A lysine sits on a short helical stretch in the middle of this site, its long, greasy stem ending in a positive charge. It belongs to a YgjP-like metallopeptidase domain-containing protein from Gammaproteobacteria, and our starting point against it is a helical minibinder of 65 residues.

The target, possibly one domain of the full protein: MFDRRLHALLEQTLWVADEPPLRIQTMQTQWGSCSPNGRITLNPHLVKTPRECIDYVILHELCHIAEHNHSERFYRLLTQVMPHWEKVKARLDGMAALVLSGLPKLDND

The starting binder: MRELIRLMYAMEEMQSEEEPERLLAEAERLLASASPEEAEIYRSMIGNLQDELPEYREEARRRNQ

Structure prediction before any mutation:
Amino acid sequence: MFDRRLHALLEQTLWVADEPPLRIQTMQTQWGSCSPNGRITLNPHLVKTPRECIDYVILHELCHIAEHNHSERFYRLLTQVMPHWEKVKARLDGMAALVLSGLPKLDND
Amino acid sequence: MRELIRLMYAMEEMQSEEEPERLLAEAERLLASASPEEAEIYRSMIGNLQDELPEYREEARRRNQ
């Protein structure tokens, strides 16, 4: 699922020259991340959220390939590929407490 | 809540031994008795399973031929 979404969204993210490495890993407080060398990590708990929220997280991390910080350029890129991303982010934030709250802490519990 | 966690892991591991139609039926069953908050999660999982069904069925057909 996630690899199919990544491939589809790469058609819209023209600043990404090569397909980035994708890793699936449970994270306690994040939906996704982008490493300094361009590896994208996605939280498997995203399957509990609507497809549009999954796309938002992937696009968010793809924007980090061009901009490491949440600069004006970062948000311009994100708005170009998903004009309504603010509503999608709000929907995802509203689900985060329920979707992620049931995860056991793996460290020191 | 345990059923939701089990369903989540099964969706992540959509393998030949776990059929998406069975997971879909289970998710729909759980939706019928879910709280409003849990219902949104089940609907999202159902929608995601439905989106993957054509691809999963095609893979299963190739494997069985």

That lysine is the target's K48. To one side lie M95, L98 and V99, and to the other V47, R51, M1 and R4. The starting binder lays its third helix across them. Every structure and binding effect here is a model prediction, not an experimental finding.

Each mutant is built on the best design so far, called the reference, and compared with it. Mutations always belong to the binder.

## Mutant 1: I41Y

Binder I41, in the third helix, rests against the target's K48, L98 and V99. With tyrosine there, the interaction is predicted to suffer. The model cannot place this mutant with confidence, so there are no new contacts to read. A rigid ring may be too bulky for the space. The starting design remains the reference.

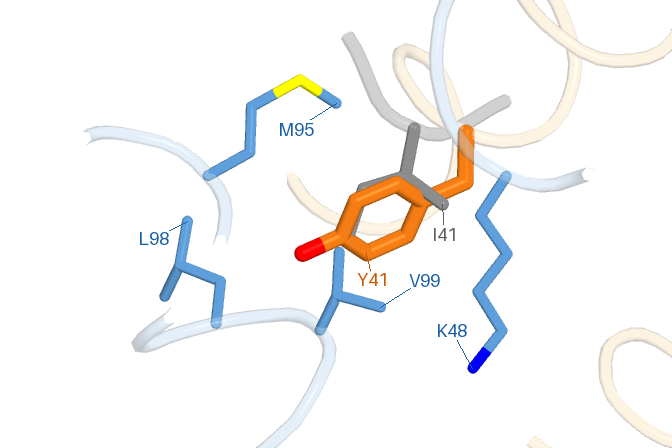
I41Y beside target K48, M95, L98 and V99, with the old side chain in gray, the new one in orange and target residues in blue. Each close-up shows one of several predicted models, with close polar atoms joined by dashes; the description keeps to bonds found in a majority of the models.

## Mutant 2: I41W

Tryptophan now replaces the same isoleucine, between target K48, L98 and V99. The binder bearing I41W is expected to stick worse than the reference, and is set aside. Again no reliable pose emerges. Tryptophan is amply hydrophobic, so the trouble with both aromatics is probably size and shape.

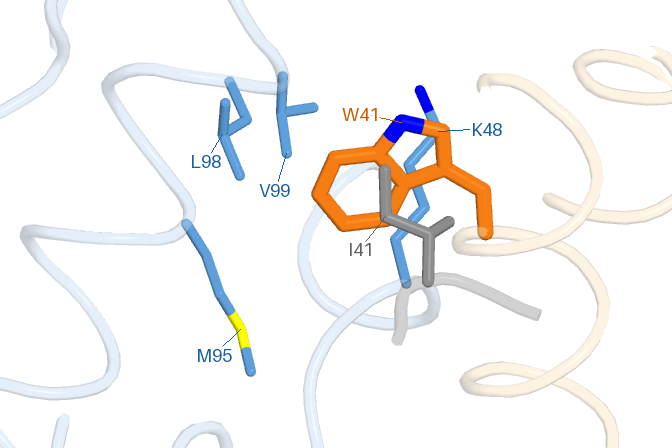
I41W with target K48, M95, L98 and V99.

## Mutant 3: L4E and I5N

Binder L4 and I5, in the first helix, make no lasting contact with the target. With L4E and I5N, the binder is a stronger predicted hit and becomes the reference.

E4 forms a salt bridge with target K48, and N5 hydrogen-bonds to the same lysine. Binder M8 and M11 also settle on target P44 and V47, while binder E59 pairs with target R4. Polar partners for the lysine plausibly draw the first helix into the interface, though neither mutation can take sole credit.

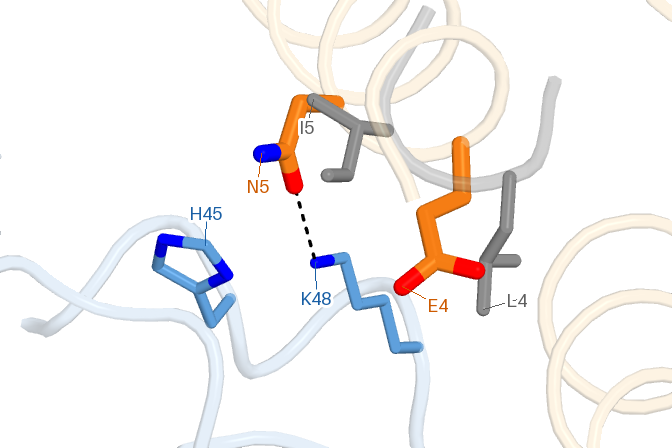
L4E and I5N with target H45 and K48.

## Mutant 4: D51K

Binder D51, in the third helix, lies against target R51 and forms a salt bridge with it. Predicted binding of the D51K mutant is essentially unchanged, and the reference stays.

The lysine still leans on the arginine. Binder E52 picks up a salt bridge to R51 and binder N48 a hydrogen bond, although binder E12 leaves target P44. The neighbors may be compensating for the reversed charge.

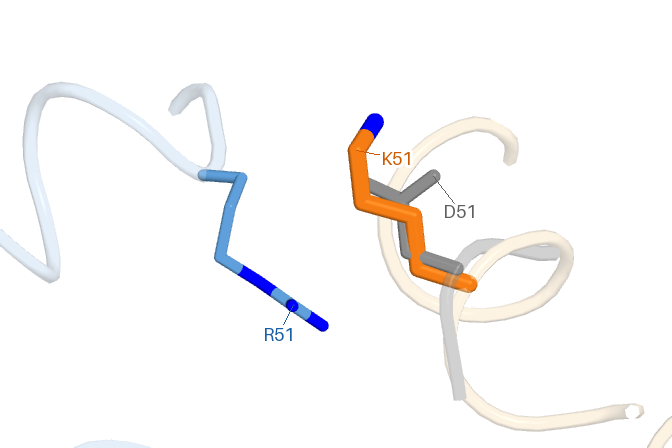
D51K with target R51.

## Mutant 5: Y56E

Binder Y56, farther along the third helix, only grazes target R4. Changing it to glutamate brings no real change in computed binding, so the mutation is not kept. E56 finds no steady partner, and binder E55 and E59 lose their contacts with R4. Putting an acid near an arginine does not guarantee a salt bridge.

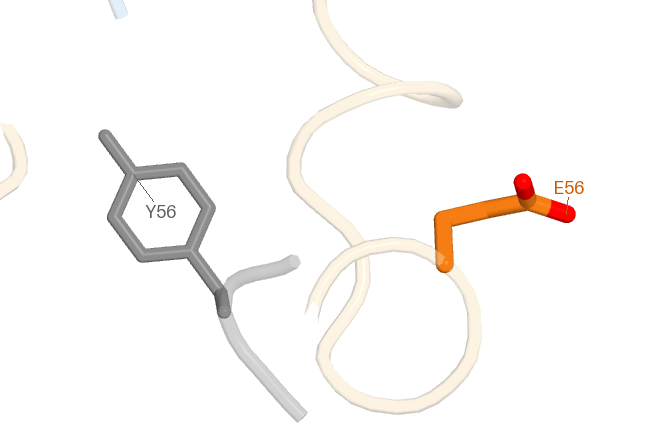
Y56E, with the old binder laid onto the new pose and no target residue close enough to draw.

## Mutant 6: M45V and E55Y

In the third helix, binder M45 covers target V47 and K48, and E55 touches target R4. Our calculations indicate that M45V with E55Y is about neutral toward complex formation, and the reference holds.

The shorter valine hardly reaches V47 and K48, while Y55 keeps the contact with R4. Binder E12 loses target P44, and binder E59 its salt bridge to R4. Either these contacts matter little, or gains and losses cancel.

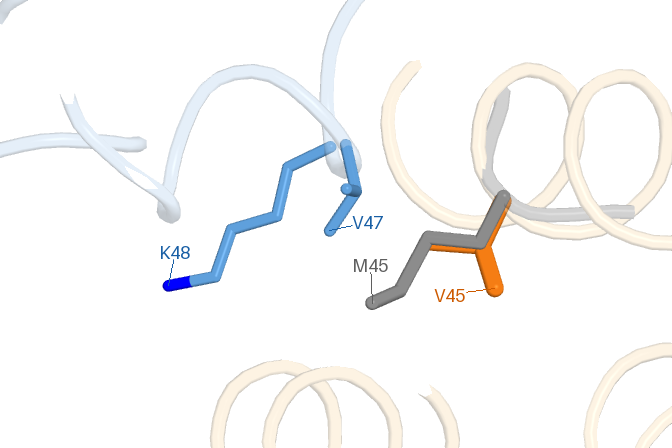
M45V with target V47 and K48.

## Mutant 7: M8N, M11I and E52W

Binder M8 spreads over target P44, H45, V47 and K48, and M11 touches V47. Binder E52 contacts target M1 and forms a salt bridge with R4. With M8N, M11I and E52W together, the modelled interaction suffers, and the set is dropped.

The binder shifts its pose. N8 touches H45 and hydrogen-bonds to K48, I11 takes over the patch that M8 covered, and W52 keeps M1 but has no charge to offer R4. Binder N5 also loses its bond to K48. The missing salt bridge could contribute, but the three mutations cannot be separated.

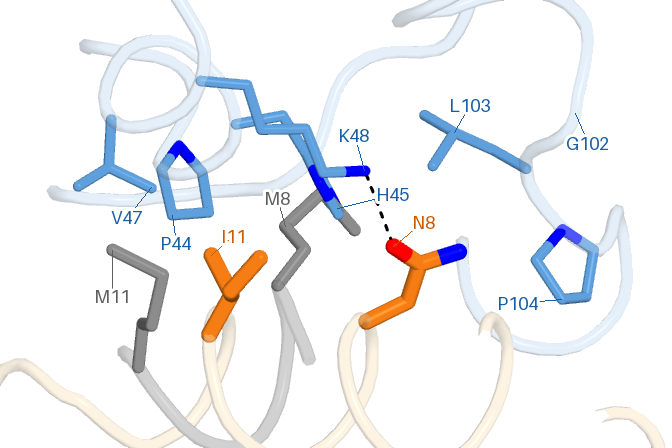
M8N and M11I near target P44, H45, V47 and K48, with the old binder laid onto the new pose.

## Mutant 8: E37K, E40I and Y56F

Binder E37 touches target L98, E40 touches M95 and pairs with R91, and Y56 brushes R4. The binder bearing E37K, E40I and Y56F is predicted to stick better than the reference, and takes its place.

K37 and I40 both lie against L98, and F56 rests more fully on R4. The salt bridge to R91 is gone. Hydrocarbon may suit the leucine's surroundings better than acids do, and a phenyl ring can lie along an arginine, but the gain belongs to the group.

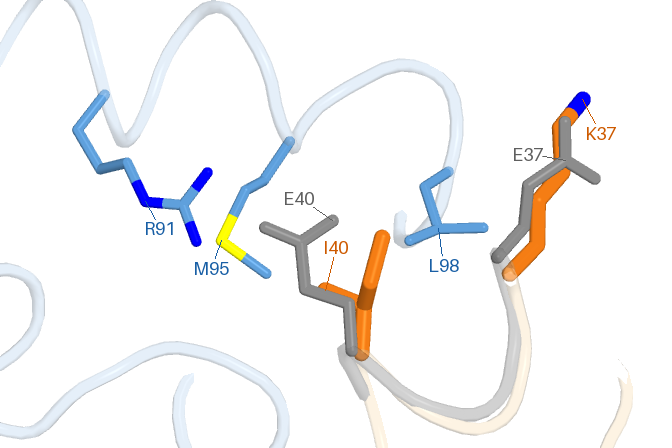
E37K and E40I with target R91, M95 and L98.

## Mutant 9: E4M and I41M

In the current reference, binder E4 simply leans on target K48, without its earlier salt bridge, and I41 touches K48 and L98. E4M with I41M gives a stronger computed hit, and both are carried forward.

M4 lies against K48, while M41 reaches K48, L98 and V99. Binder N48 gains contact with target R51, though binder M8 leaves K48 and E55 leaves R4. Methionine can bend along a lysine's stem, and that flexibility may let it fit at position 41 where rings seemingly could not.

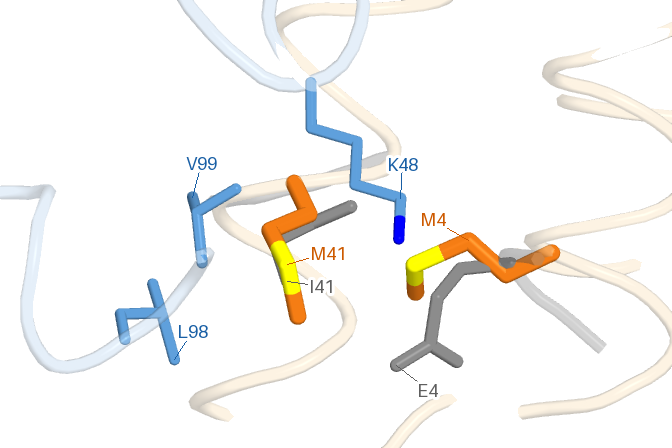
E4M and I41M with target K48, L98 and V99.

## Mutant 10: N48Y and D51W

Binder N48, in the third helix, hydrogen-bonds to the backbone of target V47, T49 and R51, and touches M1 and R51. Binder D51 forms a salt bridge with R51. With N48Y and D51W, predicted binding is severely impaired, and the pair is discarded.

No trustworthy pose remains. Position 51 tolerated lysine, so suspicion falls on the loss of the asparagine's compact amide, although tryptophan's bulk could also be responsible.

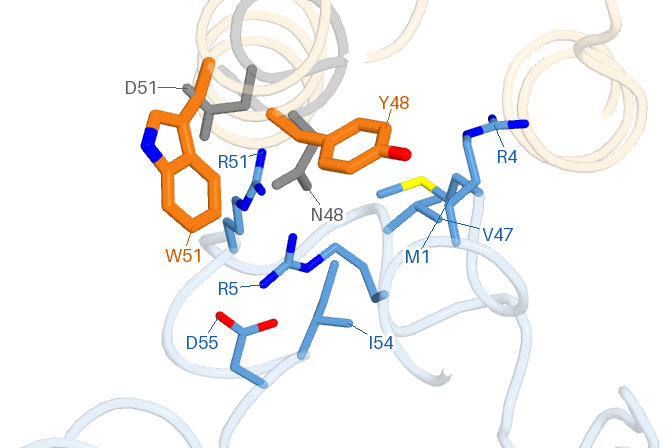
N48Y and D51W laid onto the earlier design's pose, near target M1, R4, V47, R51 and I54.

## Mutant 11: S44A

Binder S44, in the third helix, hydrogen-bonds to the backbone of target K48 and nestles against K48, T49 and P50. Changing it to alanine leaves computed binding about the same, so serine stays. A44 still touches K48 and T49 but lacks the hydrogen bond, and binder N48 stops leaning on target R51. Being small may matter more here than having a hydroxyl.

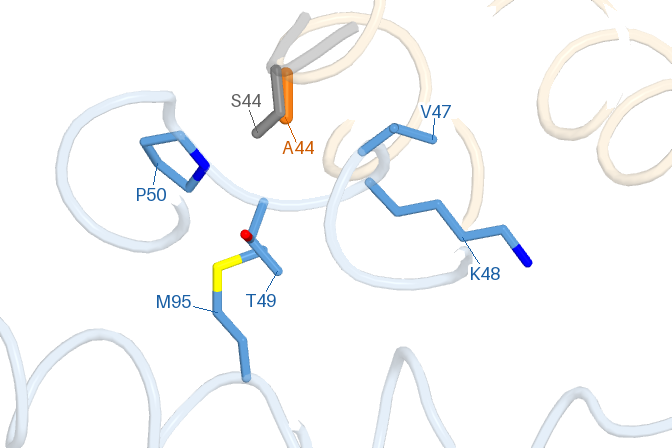
S44A with target V47, K48, T49, P50 and M95.

## Mutant 12: M11I

Binder M11, in the first helix, rests on target V47. Our calculations indicate that M11I, this time alone, favors complex formation, and it joins the reference.

I11 touches the same valine. Binder M8 regains target K48, and binder Y9 now hydrogen-bonds to target T26 and touches P44. Meanwhile binder S44 loses target P50, and binder D51 its salt bridge. The branched side chain may seat the first helix better. The decline in mutant 7 therefore probably came from the other mutations or from the combination.

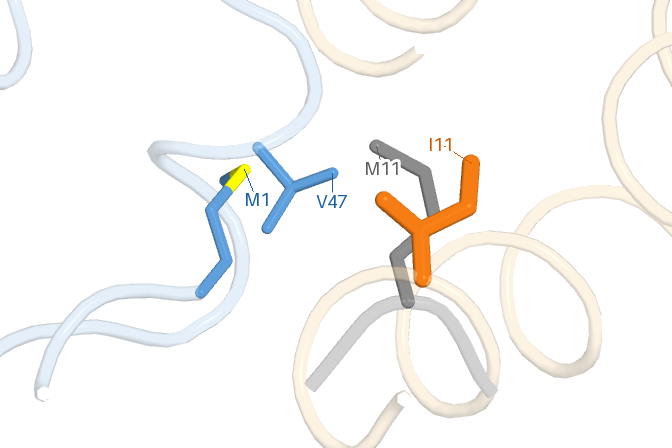
M11I with target M1 and V47.

## Mutant 13: I11M, E12N and N48V

Binder I11 touches target V47. Binder E12 hydrogen-bonds to the backbone of target M1 and F2 and lies against F2, I24 and V47, while binder N48 bonds to the backbone of V47, T49 and R51. With I11M, E12N and N48V, the predicted interaction suffers badly, and the reference stays.

M11 keeps V47, but N12 retains only a contact with F2. V48 touches M1 and R51, yet its side chain cannot hydrogen-bond. Binder M14 also loses a backbone bond to target R4. Stripping backbone bonds from both helices likely adds to the cost of undoing M11I.

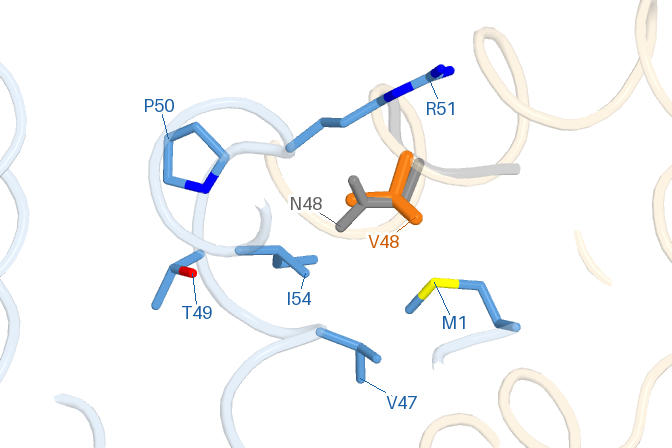
N48V with target M1, V47, T49, P50, R51 and I54.

## Mutant 14: E12L, M41N and E52A

Binder E12 holds target M1 and F2 by their backbone, M41 spans K48, L98 and V99, and E52 touches M1 and pairs with R4. The binder bearing E12L, M41N and E52A is expected to stick far worse than the reference, and is not kept.

L12 keeps the backbone bond to M1 and touches F2, P44 and V47, but loses the bond to F2. N41 reaches only K48, and A52 has no steady partner. Binder Y9 and M14 lose their hydrogen bonds too. Binder E59 pairs with target R4, apparently too little to offset losses across the site.

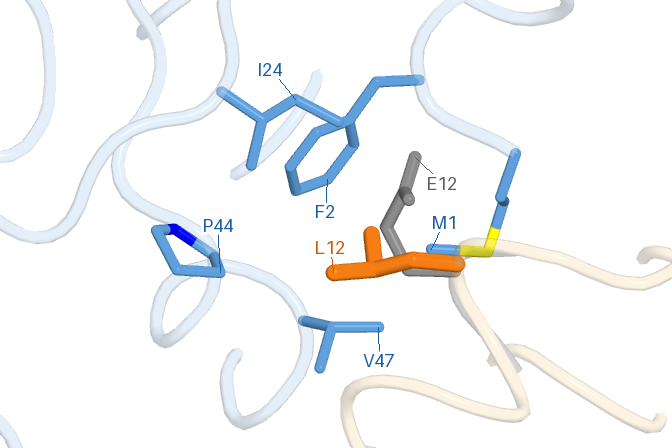
E12L with target M1, F2, I24, P44 and V47.

## Mutant 15: M14W

Binder M14, in the loop after the first helix, makes a backbone hydrogen bond to target R4. M14W is a weaker predicted hit, so methionine stays.

W14 has no lasting contact, and binder E12 loses its bond to the backbone of target F2. Binder D51 and E52 gain salt bridges to target R51, which does not rescue the mutant. Tryptophan has the same backbone atoms as methionine, so its bulk probably moves the loop.

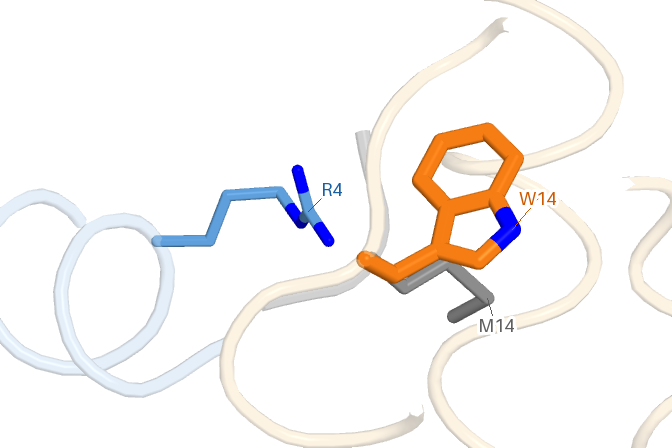
M14W with target R4.

## Mutant 16: M4D, K37L and F56Y

Binder M4, K37 and F56 rest on target K48, L98 and R4, respectively. With M4D, K37L and F56Y, modelled binding is heavily impaired, and all are dropped.

D4 forms a salt bridge with K48, but binder N5 loses its bond to that lysine. L37 scarcely reaches L98, and Y56 leaves R4. The bonds from binder E12 to target F2 and from binder M14 to target R4 also disappear. The new charge pair seems a poor trade, though no single mutation can be blamed.

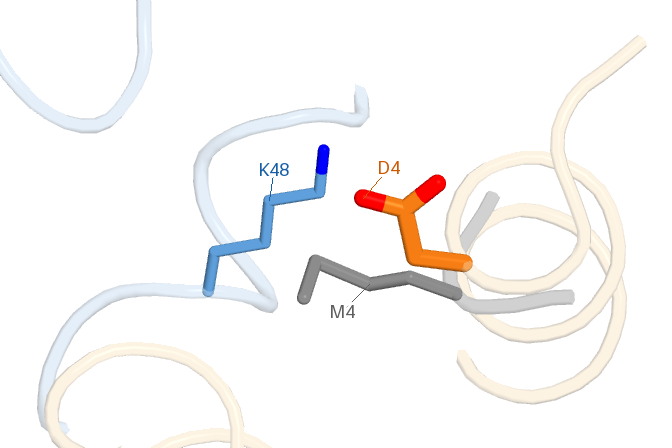
M4D with target K48.

## Mutant 17: M8E, K37R and E52A

Binder M8 covers target P44, H45, V47 and K48, K37 touches L98, and E52 contacts M1 and R4. Changing these to M8E, K37R and E52A brings a steep decline in predicted binding, and the reference is retained.

E8 pairs with K48 and touches V47 but gives up P44 and H45. R37 keeps L98, while A52 loses both partners. Binder N5 and Y9 lose their hydrogen bonds, although binder D51 regains its salt bridge. Poorer coverage around P44 and the missing link to R4 are both plausible causes.

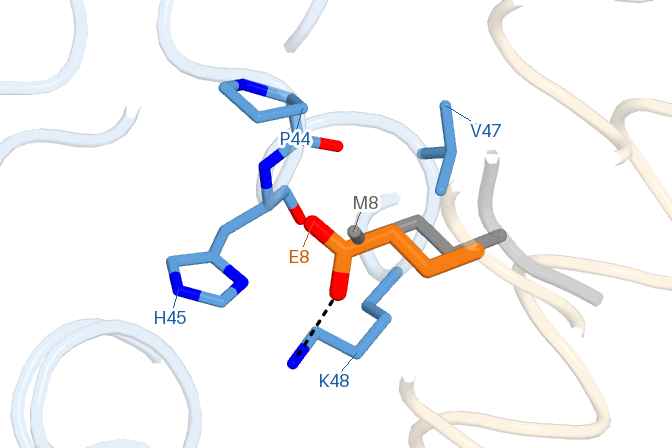
M8E with target P44, H45, V47 and K48.

## What this target wants

The best design is mutant 12, which differs from the start by L4M, I5N, M11I, E37K, E40I, I41M and Y56F. It is predicted to bind far better than the starting binder, with a confidently modelled interface.

Its sequence: MREMNRLMYAIEEMQSEEEPERLLAEAERLLASASPKEAIMYRSMIGNLQDELPEFREEARRRNQ

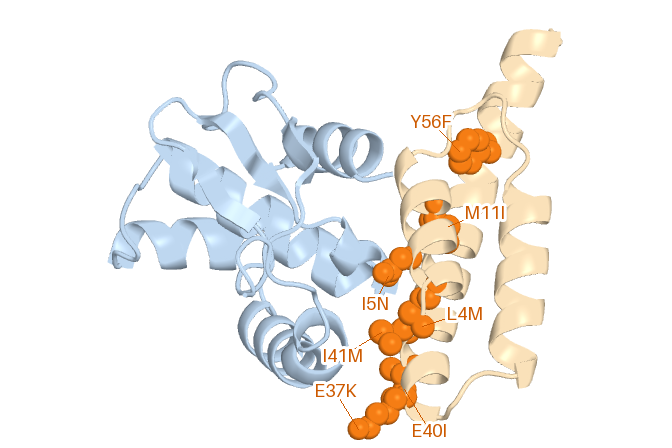
The whole final complex, with the target in pale blue, the binder in pale orange and side chains that differ from the start as orange spheres.

The predictions favor surrounding target K48 with flexible hydrocarbon from both helices, through methionines at binder positions 4, 8 and 41, with N5 as a polar partner. They favor isoleucine at 11 against target V47, K37 and I40 against target L98, and F56 against target R4. Of the retained mutations, only M11I was tested alone.

They also favor keeping the binder's polar anchors: N48 on the target backbone at V47, T49 and R51, E12 and the M14 loop along the target's N-terminus, and E52 opposite target R4. Every mutant that altered these fared worse, though usually with other mutations present. Binder positions 45, 51 and 55 look more forgiving, and 44 accepts either serine or alanine.

The predictions argue against aromatic rings at binder position 41, tryptophan at 14, and hydrophobic replacements for N48. They also caution against trading the methionines at 4 or 8 for acids: even with a new salt bridge to target K48, those combinations are predicted to bind much worse.